# Mutating a minibinder against an Agaricomycetes ACB domain-containing protein

The target is an ACB domain-containing protein from Agaricomycetes.

Target sequence: MASHELIDAQFDRAVEIVQSLPKTGPIQTDYEEKLQMYSLYKQATVGNVKSPRPGIWDMLGRAKWDAWAKHKDLESYEAKWLYVEALLKVH

Starting binder: SRRREREERDERIYRRMKRIFFEAAEEVVGDRRAGRELFMNDPFARVAGAILREIADPADELSDEEIKARFRREVREELRRQQ

Predicted structure:
Amino acid sequence: MASHELIDAQFDRAVEIVQSLPKTGPIQTDYEEKLQMYSLYKQATVGNVKSPRPGIWDMLGRAKWDAWAKHKDLESYEAKWLYVEALLKVH
Amino acid sequence: SRRREREERDERIYRRMKRIFFEAAEEVVGDRRAGRELFMNDPFARVAGAILREIADPADELSDEEIKARFRREVREELRRQQ
Repeated sequence: MASHELIDAQFDRAVEIVQSLPKTGPIQTDYEEKLQMYSLYKQATVGNVKSPRPGIWDMLGRAKWDAWAKHKDLESYEAKWLYVEALLKVH
Repeated sequence: SRRREREERDERIYRRMKRIFFEAAEEVVGDRRAGRELFMNDPFARVAGAILREIADPADELSDEEIKARFRREVREELRRQQ
């Protein structure tokens, strides 16, 4: 059983790893993986998206919003767990 | 409703443009994953948005191939600028 404290610690470590990844290192994530990890980070730390969906002119912002919105009502600890799992799959 | 119809139209345009961008980027870069990654790069995303704004005018009914040629040209130019 993973406690919420363990999940929090794993998440904090995973975020540090992702933020410190060199652009030219052995670990490279693709578009879908980056978008998934971004969306889970937002759900874990902010919760449900509250801003309006960006217009089509902001194509990247719209893609980010859609990915975040798919996690509606996912609990913070669940989003943290999935974030860590996503990093392990690419690591 | 009229709002729903506009939203459905916008979604179709958005998906079409994103698909064409991914195809163009892949053709320029020579790799599907590397090409799709360019979309996450702000300069390339801004170019895609600018082109979308330019061609969303009903008077500019370009084919997918014409739009893709535009995206390829701009992706090449942006890659050149980043050297």

All structures and binding effects here are computed predictions, not experimental measurements.

## Trial 1: Arg33→Glu and Arg36→Asp

In helix 2, the binder's Arg33 formed salt bridges with target Asp30 and Glu33, and its Arg36 paired with target Glu32. Applied to the starting design, these mutations were predicted to disfavor binding strongly.

The binder shifted, its Glu33 only grazing target Val18 and Thr29 while its Asp36 found target Lys42. Negative charges probably suited the original acidic patch poorly, so the starting design remained the running best.

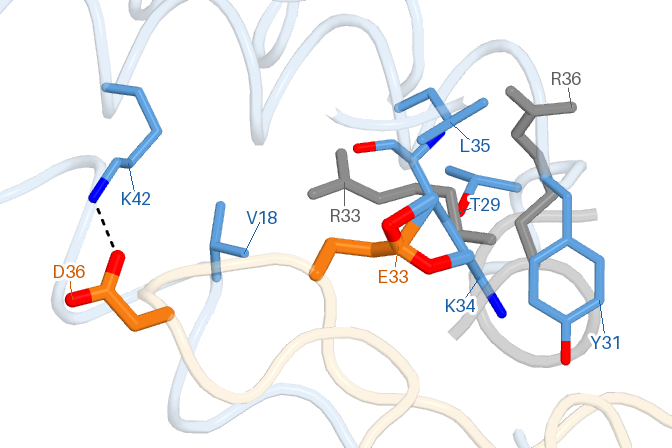
Arg33→Glu and Arg36→Asp near target Thr29, Tyr31 and Lys42, with the old binder laid onto the new pose (old side chains gray, new orange, target blue). Dashes in these pictures mark polar contacts in a single prediction; the text follows the consensus of the predictions, so the two can differ.

## Trial 2: Arg15→Gln and Glu74→Ala

Neither the binder's Arg15 (helix 1) nor its Glu74 (helix 4) touched the target steadily. Bearing these substitutions, it was predicted to bind more strongly and became the running best.

The new residues made no steady contact either, and binder Arg33 lost its salt bridges. The contacts did not explain the gain.

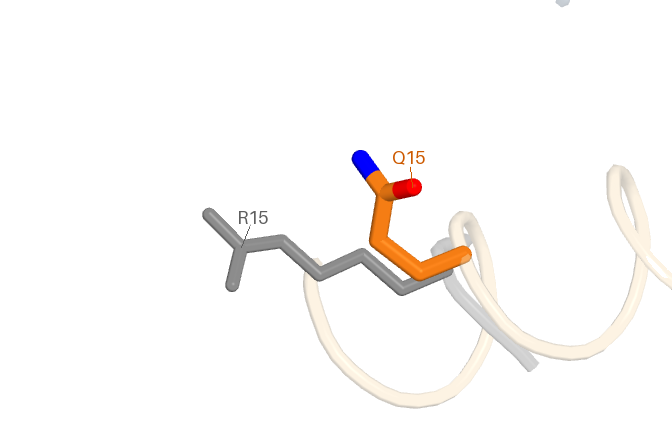
Arg15→Gln, with no target residue close enough to draw.

## Trial 3: Glu37→Leu, Met40→Leu and Asp42→Pro

In helix 2, binder Glu37 formed a salt bridge with target Lys34, and Met40 rested against target Tyr31 and Leu60. Binder Asp42, in helix 3, had no steady partner. What the trio did, basically, was boost predicted binding, and all three were carried forward.

Leu37 lay against target Asp30 and Lys34, Leu40 against Tyr31 and Lys34, and Pro42 against Leu60. Binder Arg33 gained hydrogen bonds to target Gln28 and the Thr29 backbone. Nonpolar packing, including along the lysine's carbon chain, may have outweighed the lost salt bridge, though no mutation could be credited individually.

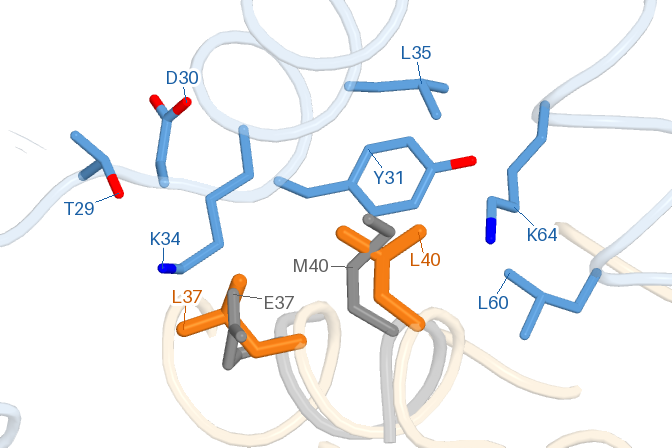
Met40→Leu and Glu37→Leu beside target Asp30, Tyr31, Lys34 and Leu60.

## Trial 4: Met17→Gly and Ala34→Arg

Binder Met17, in helix 1, by now only brushed target Met59, and binder Ala34, in helix 2, had no steady contact. The predicted call: no real difference, so neither mutation was kept.

Gly17 still skimmed Met59 and Arg34 found no partner, suggesting that these side chains contributed little.

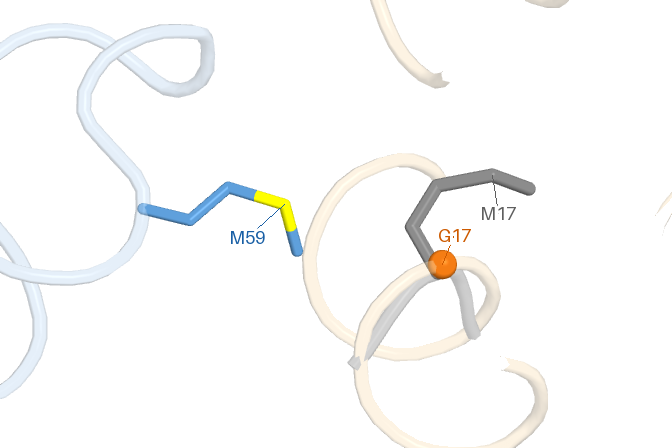
Met17→Gly beside target Met59.

## Trial 5: Leu40→Tyr, Leu52→Ala and Arg53→Gln

Binder Leu40 touched target Tyr31 and Lys34. In helix 3, binder Leu52 nestled against target Ile56, Trp57 and Met59, and binder Arg53 against Trp57. Applied to the running best, the set was predicted to disfavor binding heavily and was dropped.

Tyr40 reached target Tyr31, Leu35 and Leu60, Ala52 and Gln53 touched only Trp57, and binder Arg33 lost its hydrogen bonds. Alanine may have been too small for that hydrophobic patch, or the bulky tyrosine may have unsettled helix 2.

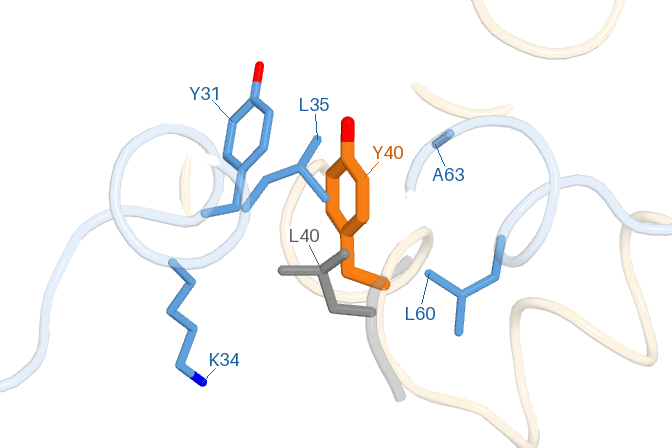
Leu40→Tyr among target Tyr31, Lys34, Leu35 and Leu60.

## Trial 6: Arg36→Pro and Gly49→Ala

Binder Arg36 paired with target Glu32, while Gly49, in helix 3, grazed target Trp57 and Met59. Bearing these substitutions, the binder was predicted to bind far less strongly, and the running best stood.

The variant could not be placed reliably. Proline removed the charge and probably strained helix 2, while alanine may have crowded the target.

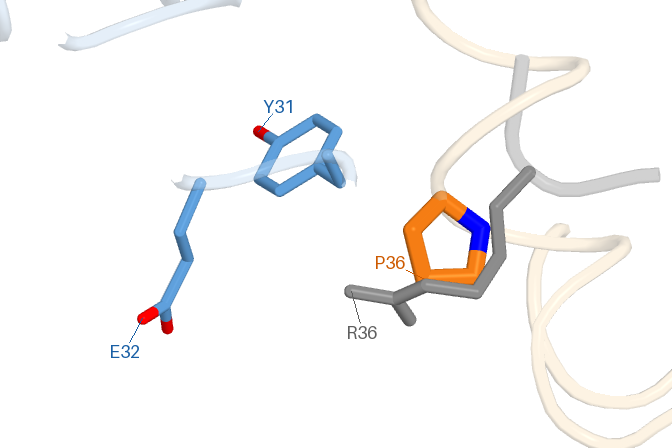
Arg36→Pro near target Tyr31 and Glu32.

## Trial 7: Ile20→Leu and Phe22→Leu

In helix 1, binder Ile20 had no steady target contact, and Phe22 leaned on target Tyr31. What this pair did was reduce predicted binding, so it was discarded.

Neither leucine touched the target steadily, and binder Phe39 replaced Pro42 against target Leu60. Leucine probably lacked the phenyl ring's reach toward Tyr31.

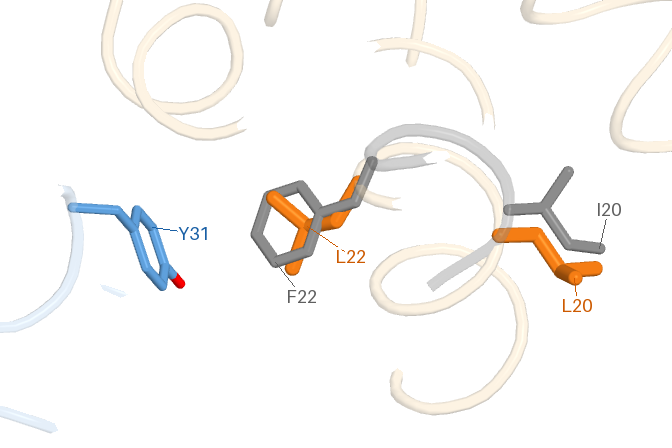
Phe22→Leu and Ile20→Leu, shown with target Tyr31.

## Trial 8: Arg33→Val and Leu40→Met

Binder Arg33 hydrogen-bonded to target Gln28 and the Thr29 backbone, and Leu40 sat against target Tyr31 and Lys34. The predicted call: worse, leaving the running best in place.

Met40 kept leucine's partners and added target Leu35, but Val33 touched only target Asp30. Valine's side chain cannot hydrogen-bond, which made it the likelier cause.

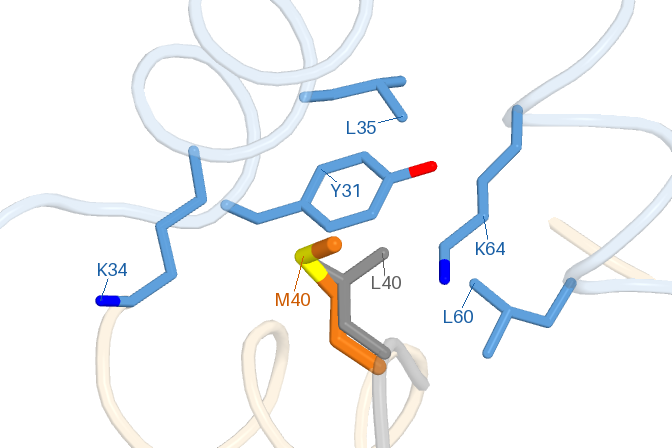
Leu40→Met among target Tyr31, Lys34, Leu35 and Leu60.

## Trial 9: Phe22→Leu, Phe44→Leu and Ala56→Val

Binder Phe22 met target Tyr31, whereas binder Phe44 (helix 3) and Ala56 (a loop) had no steady target contacts. Applied to the running best, these mutations were predicted to disfavor binding sharply and were set aside.

Val56 reached target Trp57, but Leu22 scarcely met Tyr31 and Leu44 stayed off the target. Binder Ile13 and Pro42 lost target Ile56 and Leu60, respectively. The weakened Tyr31 contact was again a suspect, and Phe44 may have supported the binder's own fold.

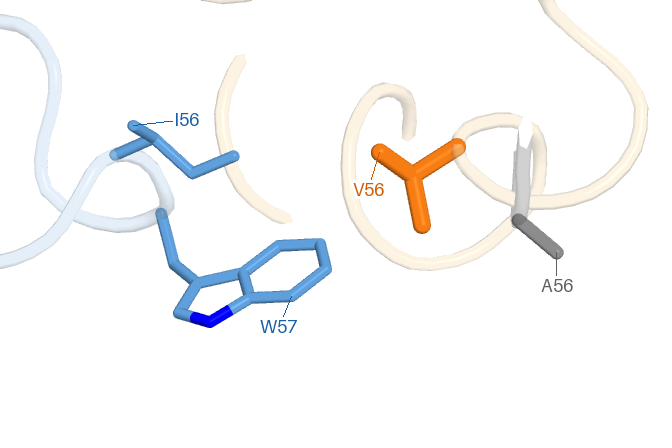
Ala56→Val beside target Ile56 and Trp57.

## Trial 10: Asp10→Glu, Ala34→Arg and Ala56→Val

Binder Asp10, in helix 1, lay against target Ile56, while neither alanine had a steady partner. Bearing these substitutions, the binder was predicted to bind with about unchanged strength, and none was kept.

Glu10 retained target Ile56, Arg34 stayed unpaired, and Val56 again met target Trp57. Binder Ile13 and Pro42 lost the same contacts as in trial 9, so that setback more likely came from replacing the phenylalanines.

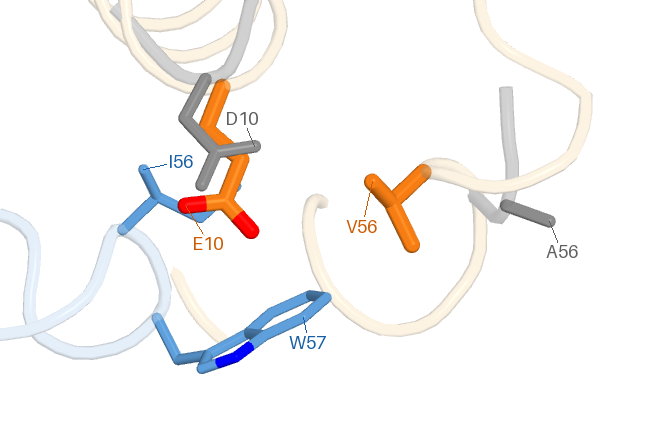
Asp10→Glu and Ala56→Val near target Ile56 and Trp57.

## Trial 11: Arg33→His, Arg36→Phe and Arg53→Val

These binder arginines engaged the target's Gln28–Asp30 loop, Glu32 and Trp57, respectively. What replacing them did was cut predicted binding drastically, and the running best stayed.

No dependable binding arrangement emerged. Losing long, positive side chains beside the target's acidic patch was a plausible cause, though valine at Trp57 could have contributed.

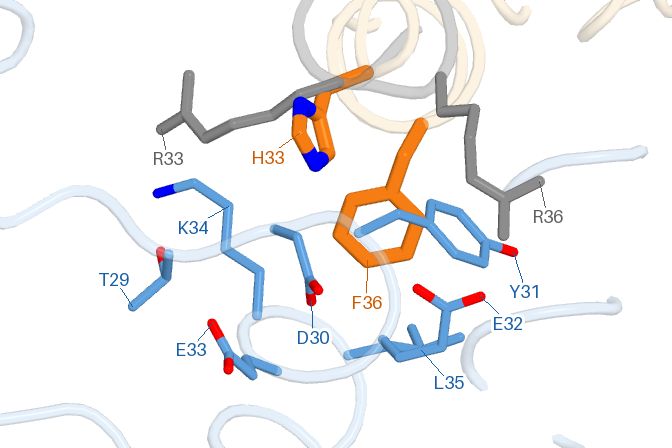
Arg33→His and Arg36→Phe near target Asp30, Glu32 and Glu33, with the variant laid onto the earlier design's pose.

## Trial 12: Lys18→Glu and Arg36→Phe

Binder Lys18, in helix 1, lightly touched target Tyr31 and Met59, and Arg36 paired with target Glu32. The predicted call: much worse, so both were dropped.

The binder's placement was uncertain. Phenylalanine could not form the Glu32 salt bridge, which had also been lost in every earlier Arg36 variant, but the charge reversal at 18 may have mattered too.

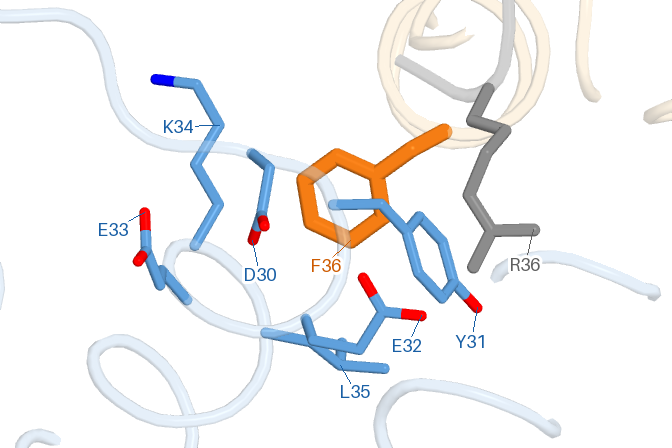
Arg36→Phe near target Tyr31 and Glu32, with the variant laid onto the earlier design's pose.

## Trial 13: Ile13→Phe and Lys18→Asp

In helix 1, binder Ile13 rested on target Ile56, and Lys18 skirted target Tyr31 and Met59. Applied to the running best, the pair was predicted to disfavor binding severely and was not kept.

There was no trustworthy complex to inspect. Phenylalanine may have been too bulky, and aspartate is a poor helix former that lacks lysine's long carbon chain.

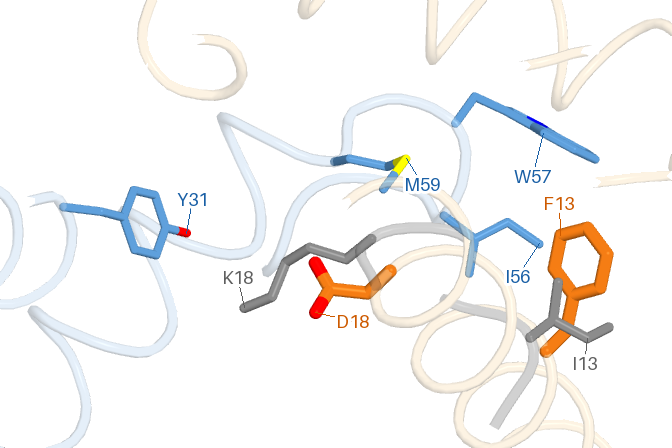
Ile13→Phe and Lys18→Asp near target Tyr31, Ile56 and Met59.

## Trial 14: Glu11→Arg, Ile13→Leu and Lys18→Pro

Binder Glu11, in helix 1, formed salt bridges with target Arg53 and Arg62, although target Asp66 lay close by. Binder Ile13 touched target Ile56, and Lys18 brushed target Tyr31 and Met59. Bearing these substitutions, the binder was predicted to bind much less strongly, and the running best held.

Its position was again unresolved. The target's arginines likely repelled Arg11, and proline may have kinked the helix.

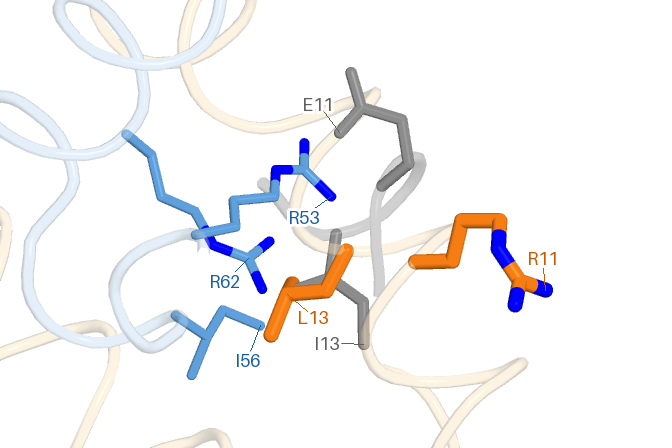
Glu11→Arg and Ile13→Leu near target Arg53, Ile56 and Arg62.

## Trial 15: Phe39→Leu and Leu52→Val

Binder Phe39, in helix 2, contacted target Tyr31 and Met59, while Leu52 covered target Ile56, Trp57 and Met59. What these mutations did, basically, was leave predicted binding about as it was, so neither was adopted.

Leu39 kept the same partners, and Val52 held Ile56 and Trp57 but not Met59. Binder Tyr14 lost its hydrogen bond to the target's Met59 backbone, while binder Lys18 and Leu40 gained packing. Somewhat smaller hydrophobic residues apparently sufficed, perhaps because neighbors compensated.

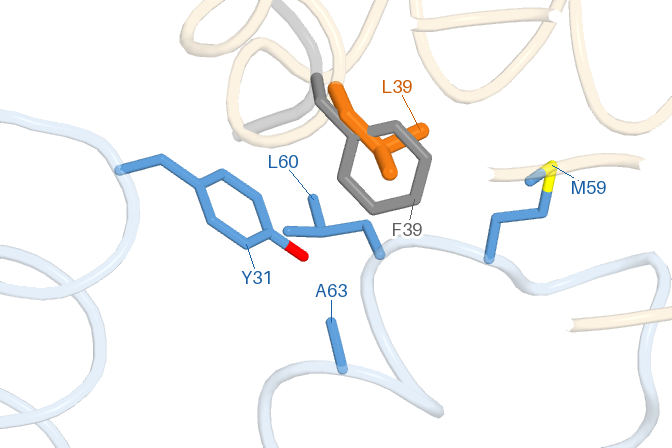
Phe39→Leu among target Tyr31, Met59, Leu60 and Ala63.

## Trial 16: Glu11→Met, Met17→Leu and Ala48→Val

Binder Glu11 bridged target Arg53 and Arg62, while binder Met17 and Ala48 (helix 3) just brushed target Met59. The predicted call: far worse, and the set was discarded.

No convincing docked arrangement was found. As in trial 14, position 11 lost the negative charge its salt bridges required, though crowding around Met59 was also possible.

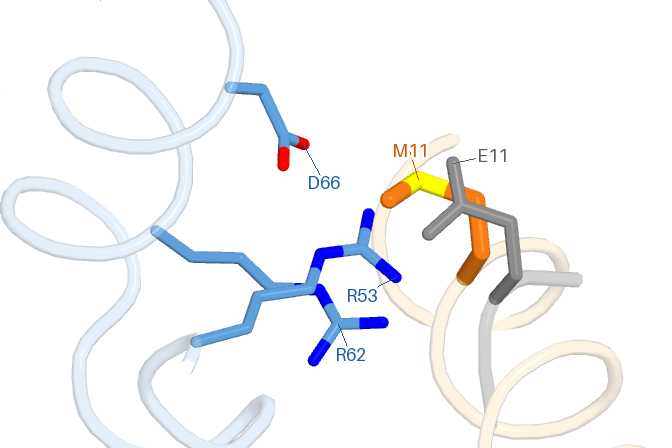
Glu11→Met near target Arg53, Arg62 and Asp66, with the variant laid onto the earlier design's pose.

## The final design and what the target wants

The best design came from trial 3 and carried Arg15→Gln, Glu37→Leu, Met40→Leu, Asp42→Pro and Glu74→Ala. It was predicted to bind far better than the start, with a confidently modelled interface.

Final binder: SRRREREERDERIYQRMKRIFFEAAEEVVGDRRAGRLLFLNPPFARVAGAILREIADPADELSDEEIKARFRRAVREELRRQQ

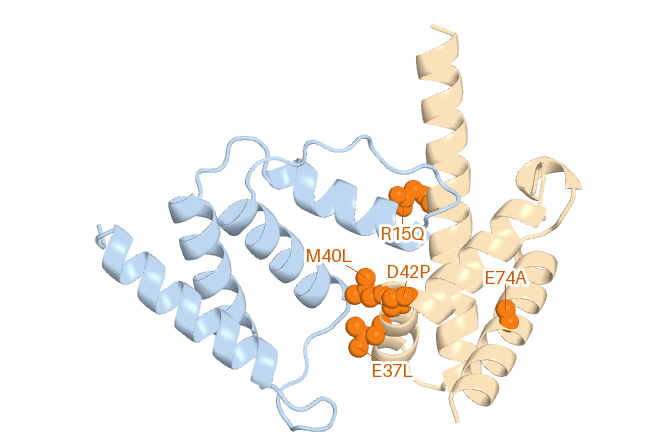
The final complex, with the target pale blue, the binder pale orange and side chains that differ from the start as orange spheres.

The predictions favored a hydrophobic center. On the binder, that meant phenylalanine at 22 against target Tyr31, leucines at 37 and 40 around target Lys34, and proline at 42 by target Leu60. Phenylalanine or leucine served at 39, and leucine or valine at 52, facing target Ile56 and Trp57. Binder Tyr14, never mutated, lay against target Ile56, Met59 and Arg62 and hydrogen-bonded to the target's backbone.

Around that center, the predictions favored matched polar partners: binder Glu11 for target Arg53 and Arg62, binder Arg36 for target Glu32, and binder Arg33 for the target's Gln28–Thr29 loop.

They argued against removing those charges, replacing binder Lys18 with an acid, shrinking binder Phe22 to leucine or Leu52 to alanine, and putting proline at 18 or 36. Because every trial combined mutations, each single-position preference remains an inference.